# Fitting an antibody to a lysine-rich face of a DUF1161 protein

Lysine poses a double problem for a binder: its charged tip favors water or an acidic partner, while its hydrocarbon stem favors nonpolar company. The site on this target, a bacterial DUF1161 domain-containing protein, mixed many lysines with hydrophobic residues across helices, strands and loops.

Target sequence: MKKFILAVGLLSLAGSALAAGKPCEELKAEIAAKLDAKGVSGYSLEIVDKGAAAGGKIVGKCEGGAKVIVYKK

Starting antibody Fv: VH: QVQLVQSGAEVKKPGSSVKVSCKASGGTSYISDISWVRQAPGQGLEYLGWIISSLDVKKYNEKFKGRVTITADKSTSTAYMELSSLRSEDTAVYYCAREDLPSESSSSEKMYWGQGTMVTVSS VL: DVVMTQSPLSLPVTLGQPASISCRSSQSLVNSGGNIWLYWFQQRPGQSPRRLIYKGSNRDSGVPDRFSGSGSGTDFTLKISRVEAEDVGVYYCMQGIQVPDTFGQGTKLEIK

Modelled complex:
């Protein structure tokens, strides 16, 4: 169990390096912090594969455009 | 490159209303806000409020409660600020400003300002 | 509202010399994530404001590297390493951690 978690994490980072973009969790956290500072509440942010969004508003792209962040209220 | 163009100067009587427009052109950001800031002659800067029209969210400075309304028309890329029950203290230059939400490049920290709209309230 | 206090309010400086402007907030501008919600603006005579520094220390695109922001908590500083004639104007700090955003009183920088 423990060895699979570490190995999967490292391989995932290699894939992200090929995309050459900002990690989605980092961008999501930055967007959430900005919205929270503006006093926006009652929303969610979800990371999905490009083209897999169903509903909500796209507020960013990440991991070189492989994924998008979707805002829903 | 984003450009913000505001409506022209206005002279108003006390008790009336003014509506200032701010038209945006250019830009490729997913999401941005439009903020409104004013500056009385010889004075500092004061926030009125902001809108993110694509997310249907806005907030006002509570000091202007009931007197300020901020709206947007997405089809014309224009934001509006309306201030009612005008007083001589409302004489100021009114600015709109645009800021993009954070993006993958983190260079979303560009901020754009309109040229300002002078509103003079006099009897 | 968060009160922002600048000093000095008037800052005469000799061309080529350093300048320093202080800003103090009535509460911490650092959120639980460690982000600093402090901004610096410049307003040249007759012009719209221009953001210089965002989130405590990051320069906006096109801002010369002679401008730097520092500080944390409630105490912040804008420094200009070598003042140039084009730096004449009023400088404002602003907090973005709590609605409404609030500005300091401004510091008027002049060449003496």
């Amino acid at each position: 169990m423990k060895k699979f978690i570490l190995a999967v994490g490292l391989l995932s980072l290699a894939g992200s390096a090929l995309a050459a973009g900002k990690p989605c969790e980092e961008l999501k956290a930055e967007i959430a912090a900005k919205l929270d500072a503006k006093g926006v509440s009652g929303y969610s942010l979800e990371i999905v594969d490009k083209g897999a969004a169903a509903g909500g508003k796209i507020v960013g792209k990440c991991e070189g455009g492989a994924k998008v962040i979707v805002y829903k209220k | 490159q984003v450009q913000l163009v505001q409506s022209g100067a206005e002279v108003k009587k006390p008790g009336s209303s003014v509506k200032v427009s701010c038209k945006a052109s250019g830009g490729t950001s997913y999401i941005s806000d439009i903020s409104w800031v004013r500056q009385a002659p010889g004075q500092g800067l004061e926030y009125l409020g902001w809108i993110i029209s694509s997310l249907d969210v806005k907030k006002y400075n509570e000091k202007f409660k009931g007197r300020v309304t901020i709206t947007a028309d997405k089809s014309t890329s224009t934001a509006y600020m309306e201030l009612s029950s005008l007083r001589s203290e409302d004489t100021a230059v009114y600015y709109c400003a645009r800021e993009d939400l954070p993006s993958e490049s983190s260079s979303s920290e560009k901020m754009y300002w309109g040229q300002g709209t002078m509103v003079t309230v006099s009897s | 509202d968060v009160v922002m206090t600048q000093s000095p309010l008037s800052l005469p400086v000799t061309l080529g010399q350093p300048a320093s402007i202080s800003c103090r907030s009535s509460q911490s501008l650092v959120n639980s994530g460690g982000n600093i919600w402090l901004y610096w603006f410049q307003q040249r005579p007759g012009q719209s404001p221009r953001r210089l520094i965002y989130k405590g220390s990051n320069r906006d695109s096109g801002v010369p590297d002679r401008f730097s922001g520092s500080g944390s908590g409630t105490d912040f500083t804008l420094k200009i390493s070598r003042v140039e004639a084009e730096d004449v104007g009023v400088y404002y700090c602003m907090q973005g951690i709590q609605v409404p955003d609030t500005f300091g009183q401004g510091t008027k920088l002049e060449i003496k």

Residues are numbered sequentially along each chain, not by an antibody convention. All structures and effects on binding described here came from a structure prediction model, not from laboratory measurement.

In the starting design, heavy-chain D33 and E99 formed salt bridges with target K38 and K34, respectively. Heavy-chain Y30 lay along the target strand from I58 to K61, and light-chain W37 rested on the target helix at A33, K34 and A37. Each candidate was made from, and compared with, the current lead, initially this design.

## Around the target strand and helix

Heavy-chain I31F + S54E left predicted affinity about the same. The larger phenylalanine touched target V59 just as isoleucine had. Heavy-chain E54 gained a hydrogen bond to target K57, but through its backbone, so the bond made no use of the new charge. Neither mutation was kept.

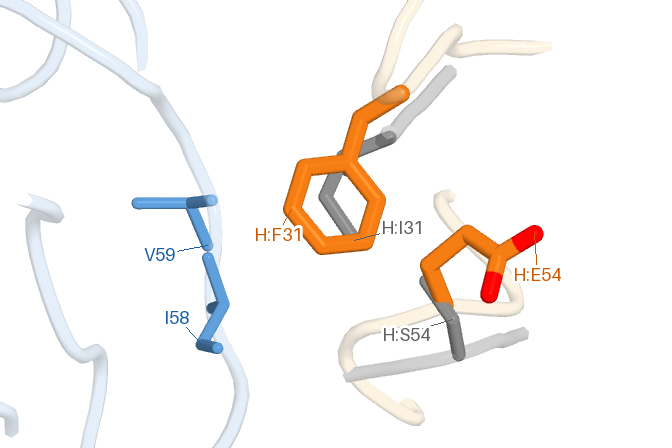
Heavy-chain I31F + S54E is shown with target I58 and V59, with old side chains gray, new ones orange and target residues blue. Each close-up shows one of several predicted models, with close polar atoms joined by dashes; a bond that most other predictions lack is treated as absent in the text.

Light-chain I97V also made little difference to predicted affinity and was set aside. Isoleucine had only grazed target A37, so the shorter valine gave up little by losing touch.

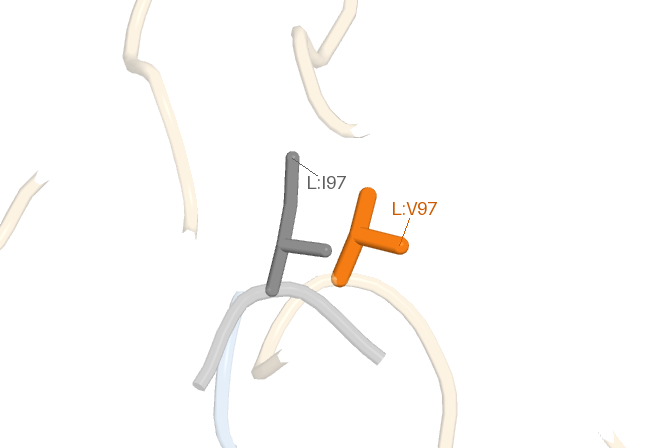
The close-up shows light-chain I97V.

## The heavy-chain loops and their neighbors

With heavy-chain S105P, predicted affinity rose, and this candidate became the current lead. Serine, in CDR-H3, had made no lasting contact, whereas proline settled against target G21. Nearby contacts shifted too: heavy-chain S103 exchanged its bond to target K22 for a backbone-to-backbone hydrogen bond with target K61, and heavy-chain L101 replaced P102 against target K34. Proline restricts backbone rotation, so it may have favored a loop shape suited to this surface.

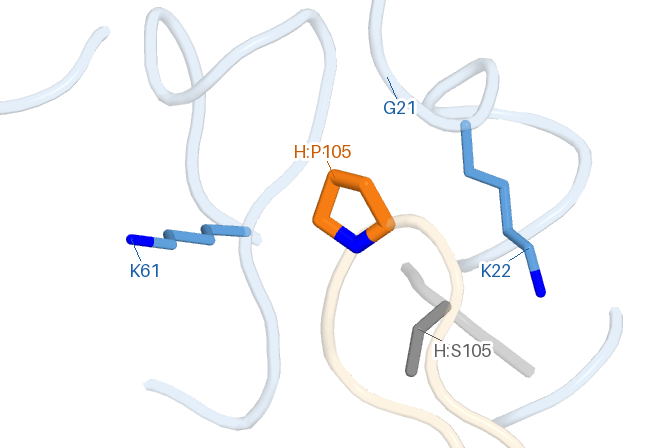
Heavy-chain S105P appears beside target G21, K22 and K61.

Predicted affinity held steady with heavy-chain S54T + light-chain Y39D, which was not carried forward. Threonine preserved the backbone hydrogen bond that serine now made to target K57, and aspartate lost only tyrosine's faint contact with target K34. Elsewhere, heavy-chain D33 gained a salt bridge to target K34 while heavy-chain D56 lost one to target K57, perhaps an even trade.

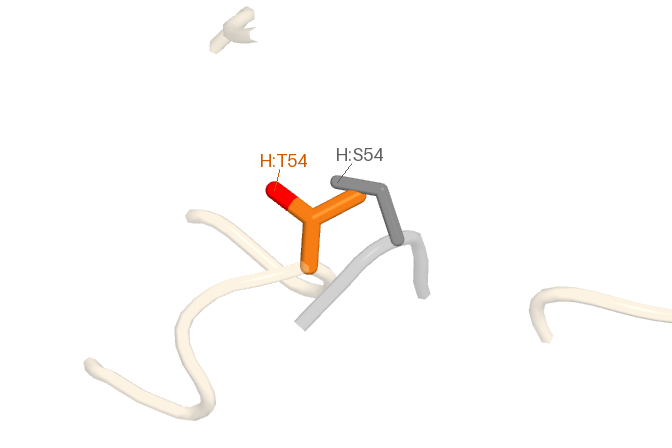
The view centers on heavy-chain S54T.

Heavy-chain I31V + S103D made predicted affinity fall. Valine sat against target V59, which isoleucine had only brushed in the current lead. Aspartate still bonded to the backbone of target K61, but the backbone-to-backbone pairing was gone. The previous candidate had tolerated a similar switch, so the contacts did not clearly explain the fall, and neither mutation could be blamed alone.

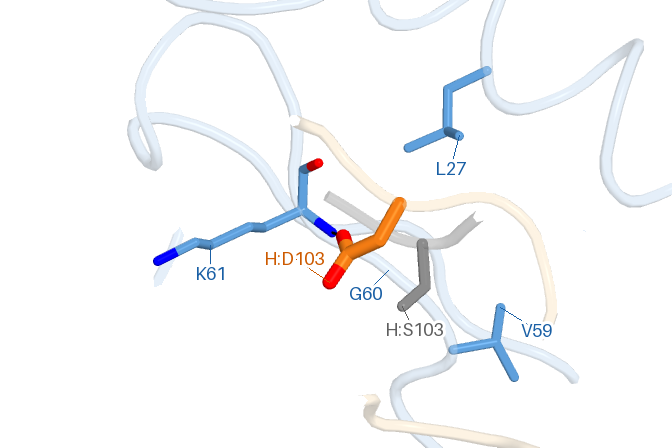
Heavy-chain S103D is drawn with target L27, V59, G60 and K61.

Predicted affinity fell sharply with heavy-chain W50L + I52D, in CDR-H2. Tryptophan had covered target K38 and V40, while isoleucine had lightly touched target L35 and K38. The new complex could not be modelled reliably, leaving its contacts unknown. Plausibly, removing a broad ring and placing a charge near nonpolar groups spoiled the fit around the lysine stem, although the two effects were not separated.

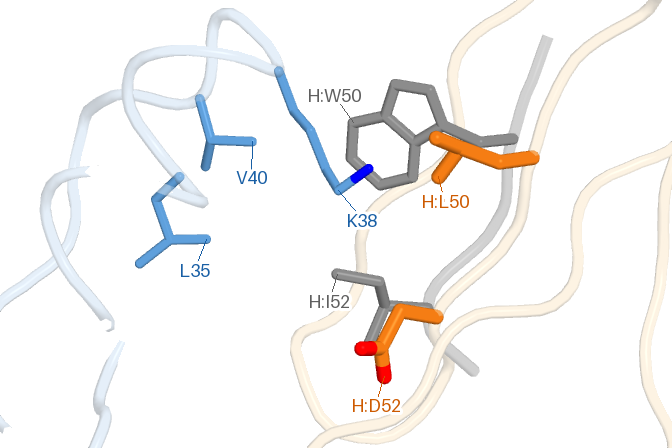
Heavy-chain W50L + I52D is shown near target L35, K38 and V40.

For heavy-chain P105Y, predicted affinity fell, so proline stayed. Tyrosine retained the contact with target G21 and added target A20, but heavy-chain S103 lost its backbone pairing with target K61, and light-chain W37 slipped off target K34. Since proline outperformed both serine and tyrosine, loop shape probably mattered more here than side-chain size.

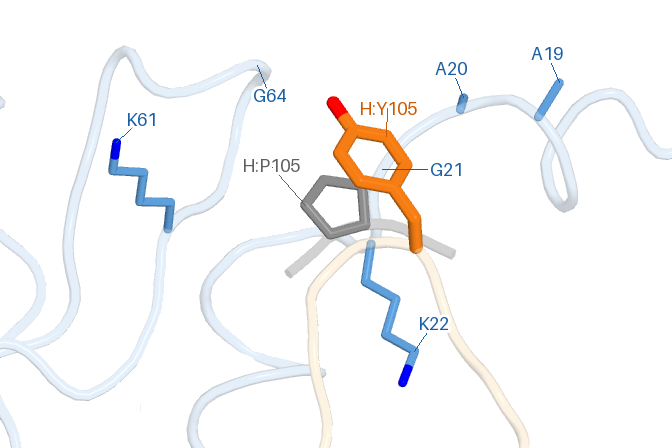
Heavy-chain P105Y appears among target residues including A20, G21, K22 and K61.

Heavy-chain E104T brought a rise in predicted affinity and joined P105 in the current lead. Glutamate had leaned on target K61, whereas threonine only skimmed target L27 and K61, so the contacts did not account for the gain. A short, branched, neutral residue may have suited the loop better or been easier to withdraw from water.

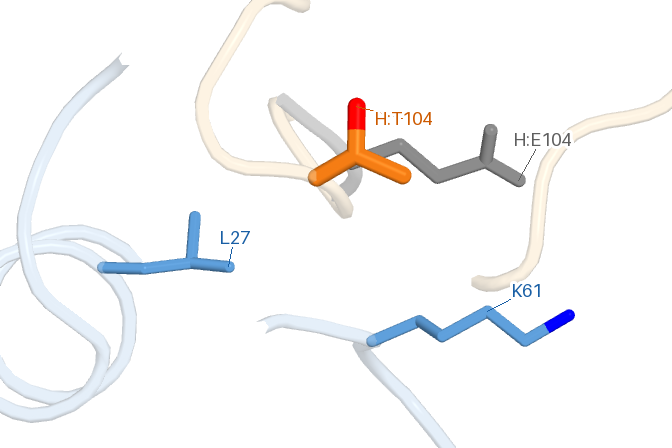
Heavy-chain E104T is pictured with target L27 and K61.

## CDR-H2 and the light-chain rim

Predicted affinity rose with heavy-chain V57E + light-chain N31D, and both mutations entered the current lead. Glutamate preserved valine's packing against target V40 while adding a hydrogen bond to target Y71 and a salt bridge to target K73. Light-chain position 31 merely grazed target A33 before and after. The contacts pointed to glutamate, with its nonpolar stem and charged tip, but neither mutation was tested alone.

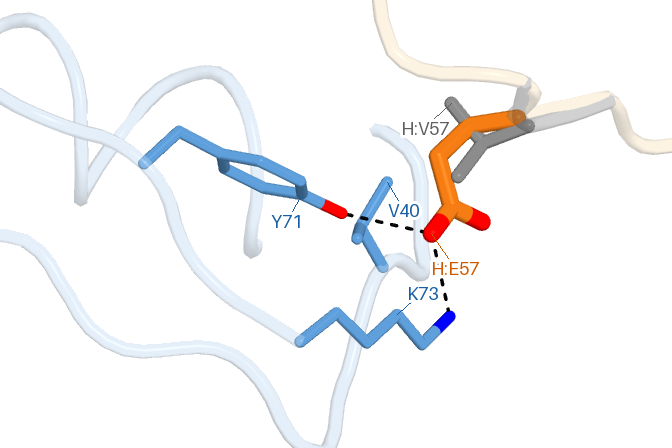
Heavy-chain V57E is shown with target V40, Y71 and K73.

Heavy-chain E57D + light-chain I97P led to a fall in predicted affinity. Aspartate, one methylene shorter, kept the contact with target V40 and the bridge to K73 but lost the bond to Y71. Proline, like isoleucine, hardly met target A37. Heavy-chain L55 also came away from target K57, and light-chain V99 from target K38. Either shorter reach or an altered light-chain loop could have been responsible.

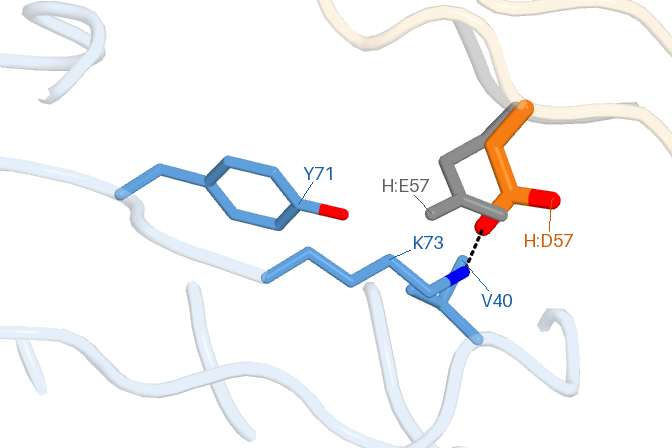
Heavy-chain E57D is drawn beside target V40, Y71 and K73.

With heavy-chain E57Y, predicted affinity fell steeply. Tyrosine lay against target G39 and V40 and bonded to the G39 backbone, but forfeited the links to target Y71 and K73. Heavy-chain W50, I52 and L55 also lost packing contacts. This single mutation suggested that the position suited a flexible acid far better than a bulky ring, and glutamate remained.

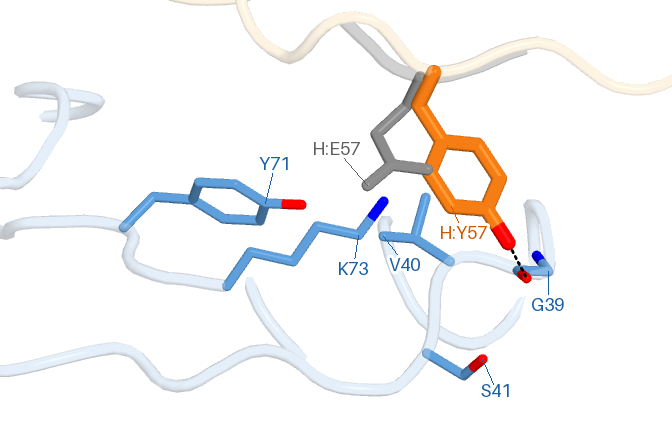
Heavy-chain E57Y appears with target G39, V40, S41, Y71 and K73.

Heavy-chain D56E produced no clear change in predicted affinity and was not adopted. Either acid formed the salt bridge with target K57, perhaps because a flexible lysine can accommodate partners of different lengths.

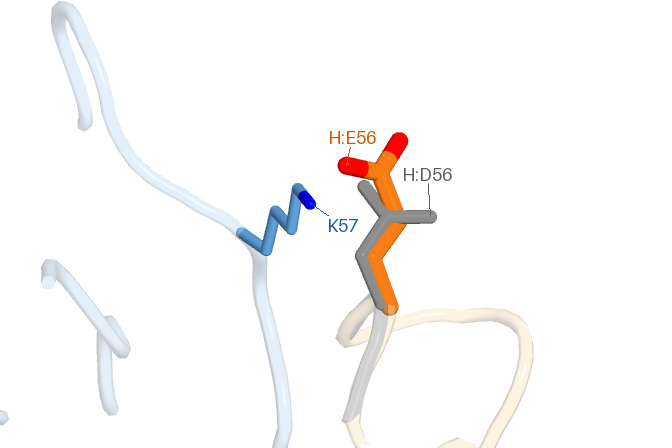
Heavy-chain D56E is pictured next to target K57.

Predicted affinity stayed level with light-chain I97N, so the current lead stood. Polar asparagine brushed target A37 as lightly as isoleucine had, suggesting that this CDR-L3 position contributed little hydrophobic packing.

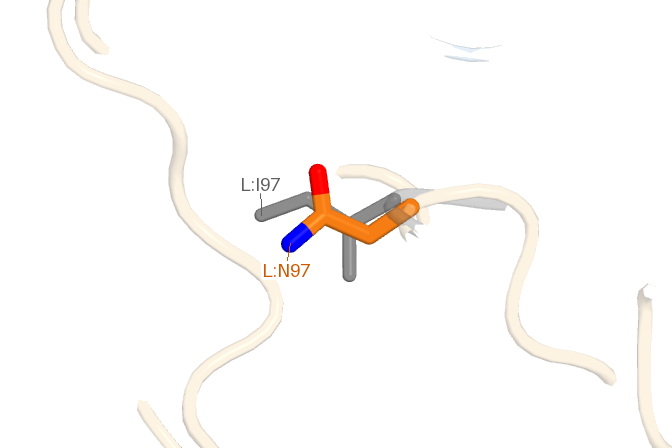
Light-chain I97N is seen close up.

Light-chain I97V, now tried on the updated lead, again left predicted affinity essentially unchanged and was dropped. This time valine retained the marginal contact with target A37, with no evident benefit.

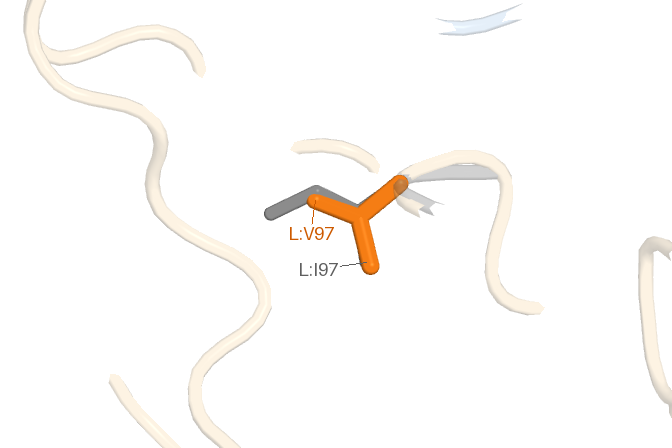
The view shows light-chain I97V.

## Aromatic side chains and CDR-H3

Predicted affinity fell with heavy-chain Y30N + E99G. Tyrosine had spanned target I58, V59 and K61, and glutamate had paired with target K34, but neither replacement held a stable contact. Light-chain Y39 also lost a hydrogen bond to target K34. Aromatic packing and charge pairing disappeared together, so their separate costs remained unknown.

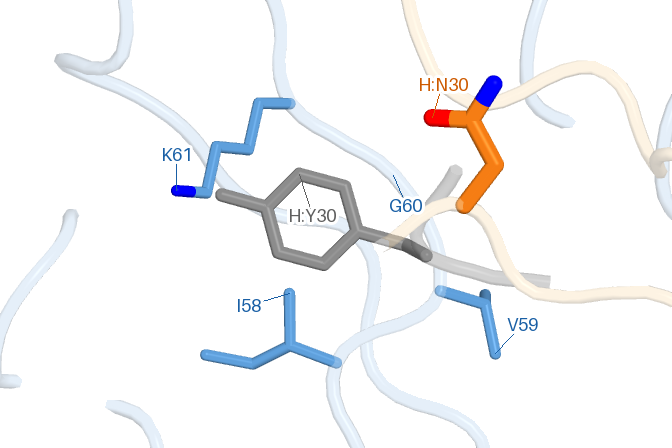
Heavy-chain Y30N is shown along target I58, V59, G60 and K61.

Heavy-chain P105T + light-chain W37L also made predicted affinity fall. Threonine maintained proline's contacts, which by then included target G21, K22 and C62. Leucine only grazed target A37, where tryptophan had covered A33, K34 and A37. Heavy-chain I52 lost its packing against target K38, and light-chain Y39 its bond to target K34. Reduced helix coverage was a plausible cause, though a looser CDR-H3 could have contributed.

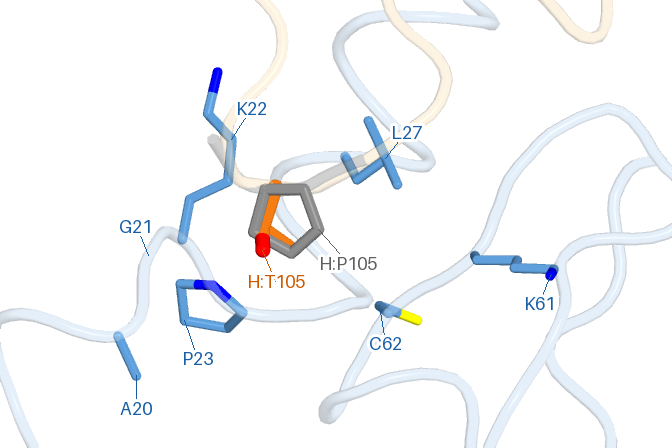
Heavy-chain P105T appears among target residues including G21, K22 and C62.

## The whole interface

The best design overall carried heavy-chain V57E + E104T + S105P and light-chain N31D. Its predicted affinity stood far above that of the starting design, and its interface was modelled with confidence.

Final sequence: VH: QVQLVQSGAEVKKPGSSVKVSCKASGGTSYISDISWVRQAPGQGLEYLGWIISSLDEKKYNEKFKGRVTITADKSTSTAYMELSSLRSEDTAVYYCAREDLPSTPSSSEKMYWGQGTMVTVSS VL: DVVMTQSPLSLPVTLGQPASISCRSSQSLVDSGGNIWLYWFQQRPGQSPRRLIYKGSNRDSGVPDRFSGSGSGTDFTLKISRVEAEDVGVYYCMQGIQVPDTFGQGTKLEIK

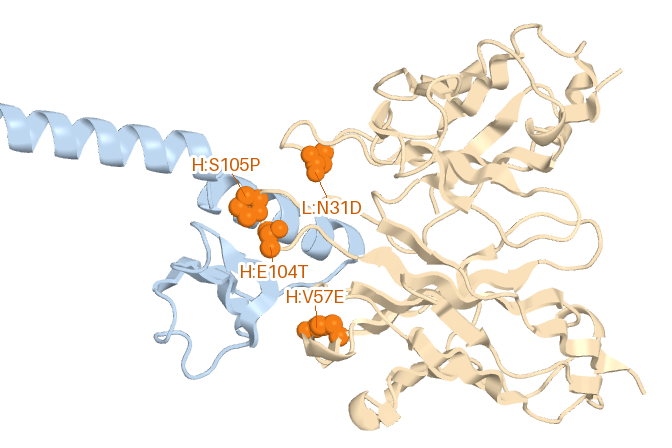
The final complex is shown with the target pale blue, the binder pale orange and side chains that differ from the start as orange spheres.

The predictions favored a binder that met both parts of the target's lysines. Acids at heavy-chain 33, 56, 57 and 99 paired with target K38, K57, K73 and K34, respectively. Broad aromatics at heavy-chain 30 and 50 and light-chain 37 covered lysines and their nonpolar neighbors, although these rings were replaced only in paired mutations. Glutamate fared best at heavy-chain 57, where it reached both target Y71 and K73, while either acid served at heavy-chain 56. In CDR-H3, the predictions preferred threonine at 104 and proline at 105, with S103 pairing its backbone with that of target K61.

The predictions argued against tyrosine at heavy-chain 57 or 105 and against combinations that shrank the aromatics at heavy-chain 30 or 50 or light-chain 37. Adding acid was no general remedy, since candidates with aspartate at heavy-chain 52 or 103 fared worse, and varying peripheral light-chain 97 offered no predicted gain.